The target is ribonuclease H: MYQKIKIFTDGSCLGNPGPGGYGVILYYKKYIKEFSAGYKLTTNNRMELMAAIVALEAIKKPCKIIINTDSLYVIQGLTQWIHNWKQNDWKSIKNKSIKNIDLWQRLDIAITPHILRYKWLKGHSGHPENDRCNKLAQIAANNPKYDDILCIKNHII

The starting minibinder is: QSLLEEKIVTLEELRSFIKSLQNDPDVVVLVLEPDSDDRYELTVFKRVYEDDDEVIEQLIYLIQRKGDKFVVSLLSKEKYYDFEDEE

Predicted structure:
Amino acid sequence: MYQKIKIFTDGSCLGNPGPGGYGVILYYKKYIKEFSAGYKLTTNNRMELMAAIVALEAIKKPCKIIINTDSLYVIQGLTQWIHNWKQNDWKSIKNKSIKNIDLWQRLDIAITPHILRYKWLKGHSGHPENDRCNKLAQIAANNPKYDDILCIKNHII
Amino acid sequence: QSLLEEKIVTLEELRSFIKSLQNDPDVVVLVLEPDSDDRYELTVFKRVYEDDDEVIEQLIYLIQRKGDKFVVSLLSKEKYYDFEDEE
């Protein structure tokens, strides 16, 4: 029988691009685990993706997982775009590269062992868990310790 | 729960410890998070079986870098019994 886990995720960026961070709240049984990380130069969408990725990677066994996010970018990618990208062997149409392909591929691997449901949270709708994730992300963004290497390369070019 | 035990380990011993948790078939969740510059918190949610009952155990370790060594401390060990009327 699959274990059940509920995840709340949020990303934040102090400029786009700029310092950013992610926040995660993971619920397993009665337990709650919060975690976050800050990146010196990144984008909001990369932090939204990273939040989902690190949350799923923390789960070491196949589980039934509900992912709550206010990121339509993440939701649409997971529910629509990844399917098409995989059918096309991760090649974009008409010579356009897939933005953030490094993180999308990492996320695709991270979702594979699990049975997932995605819940979109409308922003500023009074969701305490989403508010807490946003606060975690903002605190991390204000004291960033990591480099988002691929974001740095892409931004320069 | 008070500090249960401390162990001073090398980097290789720390890597081996974390790798053993990653490979443990009963570990459901494993989170390693920096707490400060030289301090990390490791949270483990693990299934443990007592007689016929599945018990969910939360282990919280503090990992503190001290020069070229690490002090690994078990800060918390709590058990949760899985009941049917949990909603």

All structures and binding outcomes here are computed predictions, with no experimental measurements behind them.

The first variant swaps V to I at binder position 29 and Y to F at position 80. V29 rests against target L26 and A58, and Y80 against target K30 and Y31. With both swaps, binding is predicted to be poorer. No reliable pose emerges to explain why, and the starting design remains the parent.

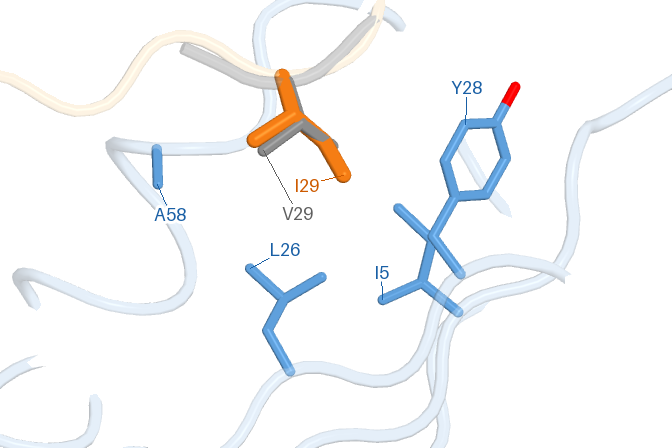
V to I at position 29 is shown with the old side chain gray, the new one orange, and target I5, L26, Y28 and A58 blue. Only one of the repeated predictions is pictured each time, with dashes for its possible hydrogen bonds; the text goes by what most predictions agree on, which may be fewer bonds.

Next come L to F at position 30 and F to V at position 45. L30 shares a backbone hydrogen bond with target A58 and touches target K60, while F45 meets target Y28, Y31 and K33. Relative to the parent, the pair weakens the modelled association. The pose is uncertain, so crowding at 30 and lost packing at 45 are only possibilities.

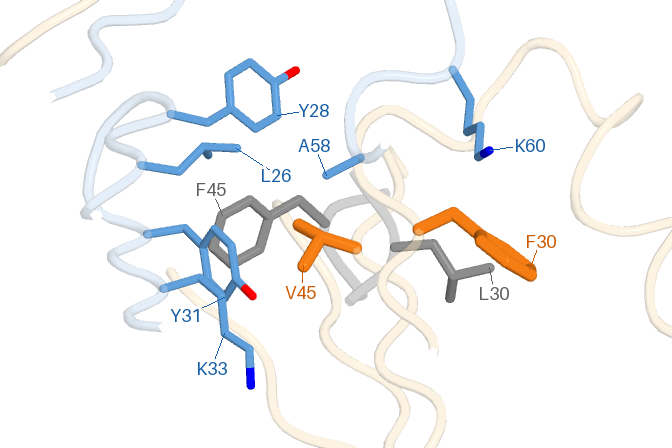
L to F at position 30 and F to V at position 45 appear near target Y28, Y31, A58 and K60.

V to I at position 29, in strand 2, is now paired with R to D at position 47, in strand 3, where arginine grazes target Q3 and Y28. The variant is predicted to be affinity-enhancing and becomes the parent. I29 adds target I5 and Y28 to its contacts, and binder D47 and E54 hydrogen-bond to target Q3. Fuller packing and an acid near a lysine-rich surface may both help.

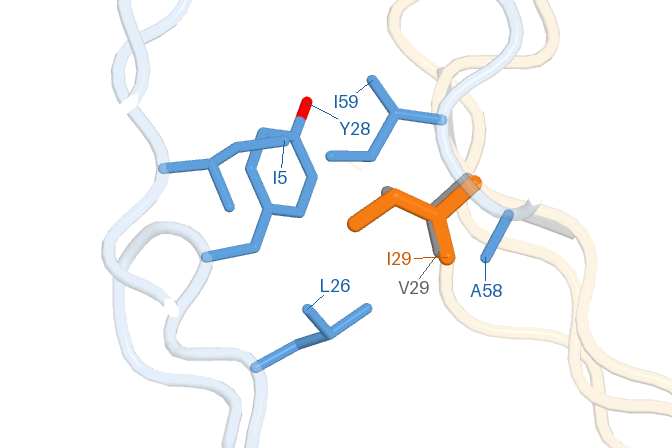
V to I at position 29 is drawn with target I5, L26, Y28, A58 and I59.

Another variant combines L to K at position 30, F to Y at position 45 and E to K at position 78. L30 adjoins target A58 and K60, F45 meets target Y28 and Y31, and E78 skims target Y31. This binder is predicted to fall far short of the parent. It has no dependable pose, perhaps because polar groups suit the two nonpolar sites poorly.

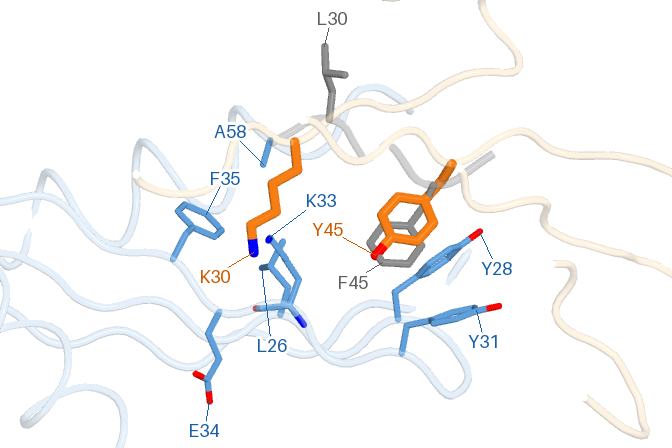
L to K at position 30 and F to Y at position 45 are overlaid on the parent's pose, near target L26, Y28, Y31 and A58.

Y to M at position 80 replaces a strand 5 ring lying against target K30 and Y31. Modelled binding holds steady, and the parent is retained. Methionine keeps both contacts and reaches target K29, suggesting that neither ring nor hydroxyl is essential.

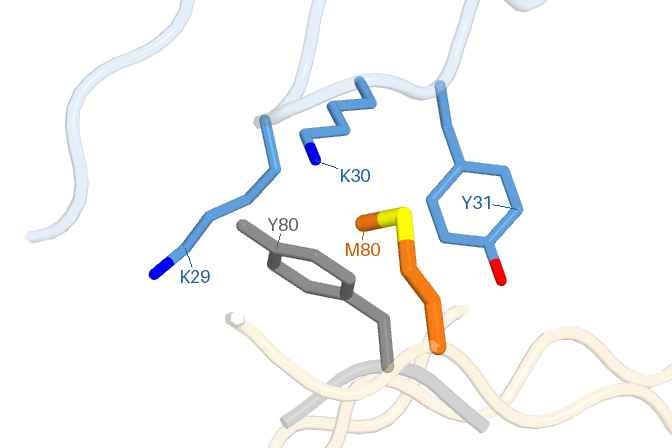
Y to M at position 80 appears beside target K29, K30 and Y31.

L to I at position 30 comes with I to L at position 56 and L to E at position 59. L30 adjoins target A58 and K60, I56 meets target Y28, K29 and Y31, and L59 has no lasting contact. With these swaps, binding is expected to be comparable, so the parent stays. Both isomers preserve the old residues' contacts, plausibly through similar size and hydrophobicity, and E59 remains unengaged.

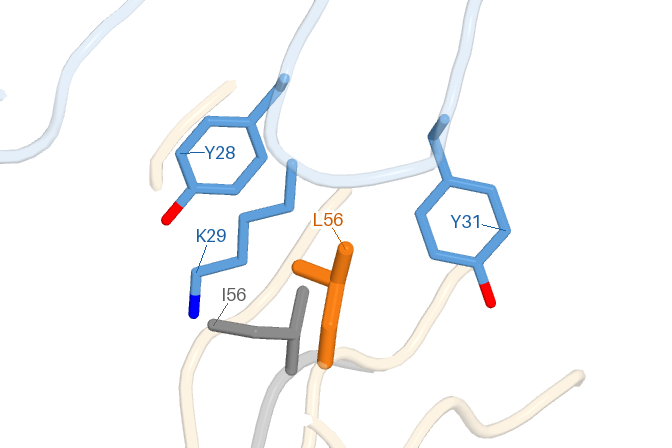
I to L at position 56 is drawn with target Y28, K29 and Y31.

The next swaps are E to P at position 41, E to A at position 54 and Q to R at position 58. E41 forms a salt bridge with target K33, E54 hydrogen-bonds to target Q3, and Q58 touches target Y31. Together they greatly weaken the predicted association. No trustworthy pose results. Proline may disrupt strand 3, and the more positive charge may repel the target's lysines.

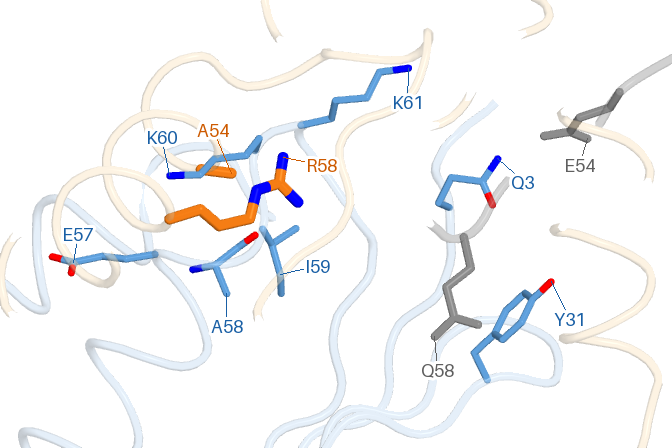
E to A at position 54 and Q to R at position 58 are overlaid on the parent's pose, near target Q3, Y31, K60 and K61.

F to L at position 45 alone replaces a ring set against target Y28 and Y31. The prediction classes it as affinity-enhancing, and it is carried forward. Leucine keeps both contacts, while binder D47 gains a hydrogen bond to target Y28 and a salt bridge to target K61. A somewhat smaller hydrophobe may let its neighbours settle closer.

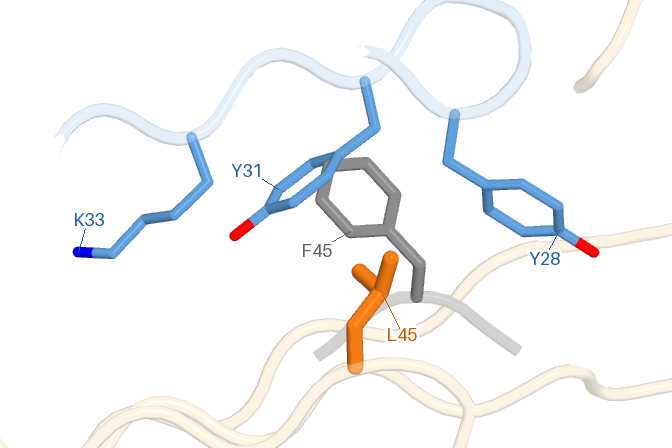
F to L at position 45 appears with target Y28, Y31 and K33.

L to F at position 30 returns, with E to D at position 33 and E to I at position 54. L30 adjoins target A58 and K60, E33 pairs with target K33 and touches target F35, and E54 now pairs with target K29. This binder is predicted to underperform the parent badly. Its pose is unresolved, but extra bulk and disrupted salt bridges are plausible causes.

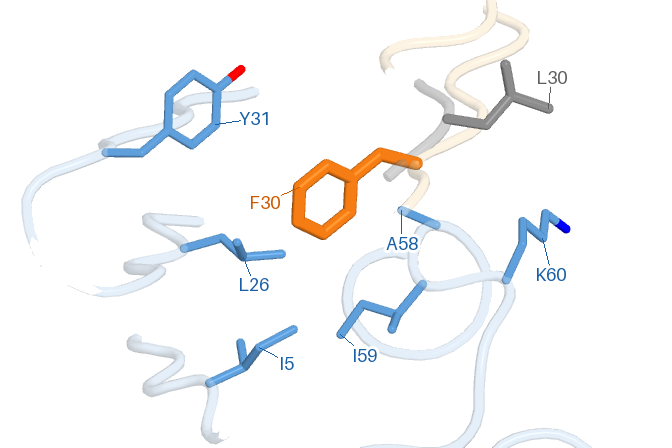
L to F at position 30 is shown near target L26, A58, I59 and K60.

D to L at position 35 alters a residue with a backbone hydrogen bond to target K145. Computed binding holds steady, and the swap is set aside. Leucine only brushes that lysine, so it probably buries little surface.

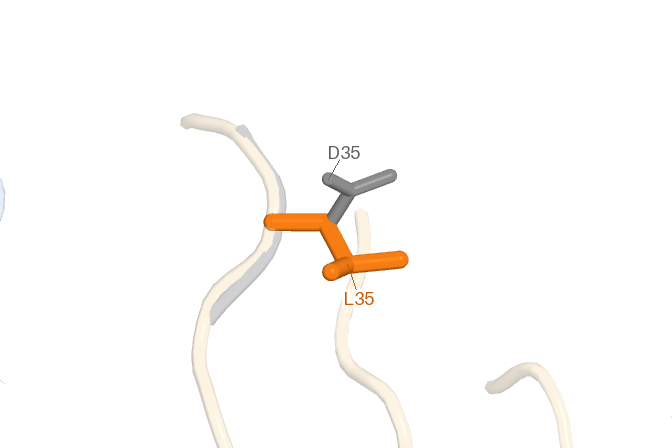
D to L at position 35 is shown, with no target residue near enough to draw.

R to L at position 15 accompanies V to E at position 27. R15, in the helix, touches target H155, and V27, in a loop, touches target K60. If both are made, binding is expected to be much poorer. L15 makes no stable contact, E27 only grazes target K60 and K61, and binder T43 loses its hydrogen bond to target K33. Nearby opposite charges apparently cannot replace the lost packing.

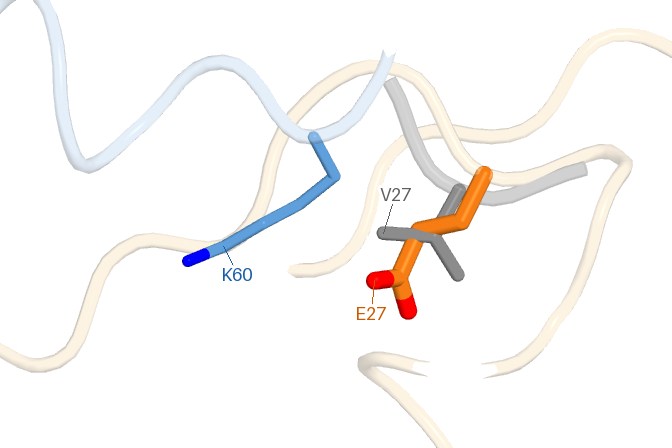
V to E at position 27 appears beside target K60.

Q to S at position 22 shortens a helix residue in marginal contact with target K60. The swap strengthens the predicted association and is kept. Serine's contact is just as marginal, so the contacts do not explain the gain.

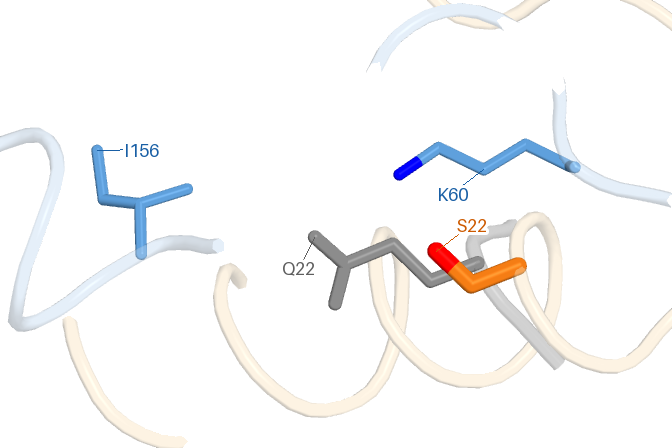
Q to S at position 22 is drawn with target K60 and I156.

P to Q at position 25 joins L to Y at position 30 and P to D at position 34. P25 skims target K61, L30 adjoins target A58 and K60, and P34 rests on target Y146. The variant is predicted to be strongly affinity-reducing. The binder shifts: Y30 meets target L26, Y31, K33 and I59, the backbone bonds to target A58 and K60 vanish, and Q25 and D34 make only faint contacts. The larger ring may pry strand 2 out of place, though losing the prolines could also matter.

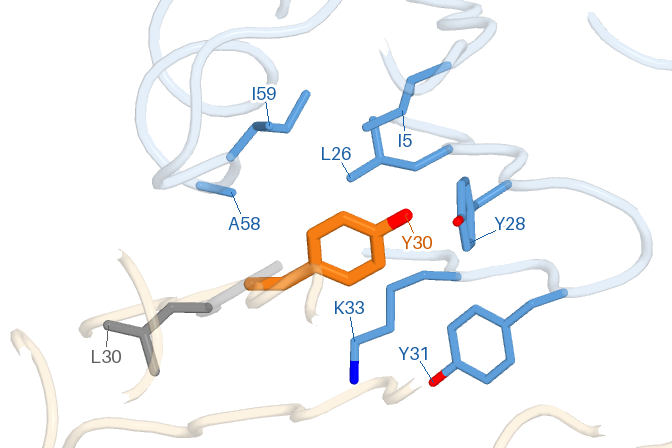
L to Y at position 30 appears among target L26, Y31, K33 and I59.

I to L at position 56 is now combined with Y to M at position 80. In this parent, I56 touches target Y28 and K29, and Y80 touches target Y31. The binder bearing both is predicted to outperform the parent and replaces it. The contacts are unchanged. Both swaps appeared in neutral variants earlier, so the gain may depend on their pairing or on the intervening changes.

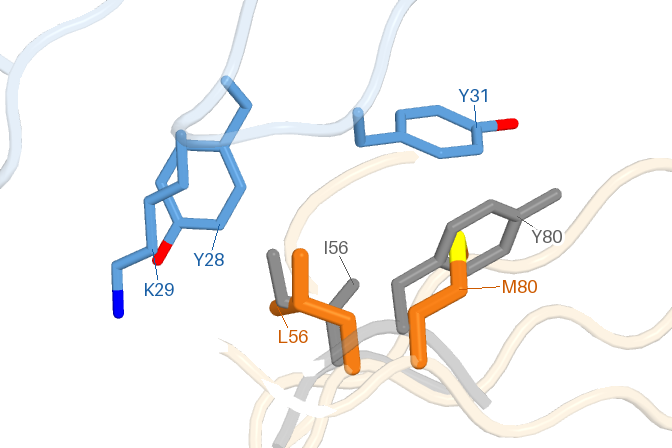
I to L at position 56 and Y to M at position 80 are shown with target Y28, K29 and Y31.

Q to D at position 58 replaces an amide that both touches and hydrogen-bonds to target Y31. Modelled binding stays level, and the parent stands. Aspartate keeps the contact without the hydrogen bond, which therefore seems dispensable.

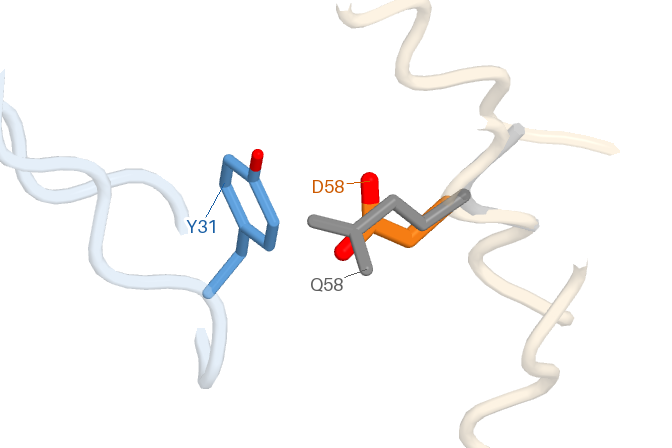
Q to D at position 58 appears beside target Y31.

S to W at position 36 is paired with F to Q at position 83. S36 has no consistent contact, and F83 brushes target K30. With these swaps, binding is expected to be far poorer. W36 reaches target Y146 and Q83 is unengaged, while the binder shifts and its V28 loses the backbone bond to target K60. Accommodating the indole may cost that strand pairing.

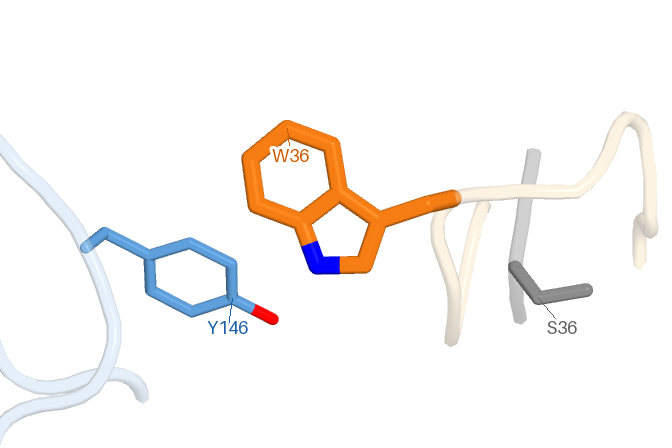
S to W at position 36 is shown near target Y146, with the parent overlaid on the variant's pose.

E to D at position 12 comes with D to L at position 35 and D to I at position 82. E12 has no stable contact, D35 skims target K145, and D82 skims target K29 and K30. The variant is predicted to be affinity-enhancing and is adopted. I82 rests against target K30, D12 stays unengaged and L35 remains marginal. Binder E33 gains a hydrogen bond to the target S36 backbone, and binder P34 meets target A37 and K145. Added peripheral packing may explain the gain, though no single swap can be credited.

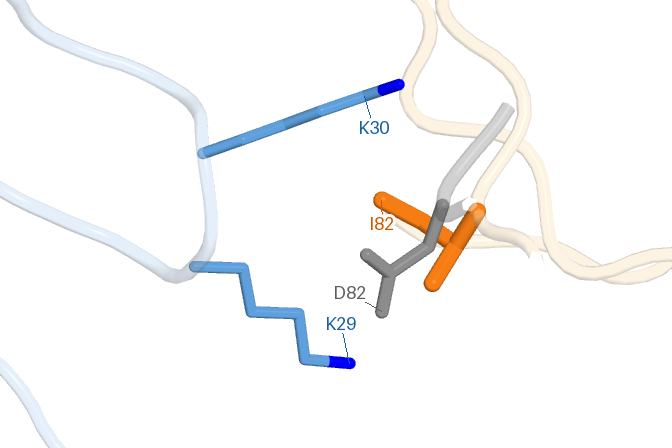
D to I at position 82 is drawn with target K29 and K30.

This variant is the best overall, predicted to bind far better than the starting design: QSLLEEKIVTLDELRSFIKSLSNDPDVVILVLEPLSDDRYELTVLKDVYEDDDEVLEQLIYLIQRKGDKFVVSLLSKEKMYIFEDEE

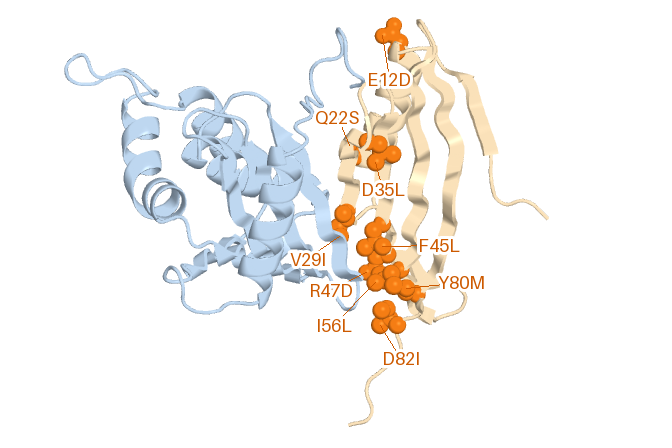
The whole final complex shows the target pale blue, the binder pale orange, and side chains changed from the start as orange spheres.

The predictions favor a binder whose strand 2 pairs, through the backbone at positions 28 and 30, with target K60 and A58. Aliphatic side chains suit positions 27 to 31, with leucine or isoleucine at 30. Leucines at 45 and 56, methionine at 80 and isoleucine at 82 cover the target's tyrosines and lysines from Y28 to Y31. Acids at 33, 47 and 54 complement target K33 and K29, and threonine at 43 hydrogen-bonds to target K33.

The predictions disfavor variants carrying an aromatic residue or lysine at 30, valine or tyrosine at 45, glutamate at 27, tryptophan at 36 or proline at 41, and those losing the acid at 54. Each of these accompanies other swaps, so its individual cost remains uncertain.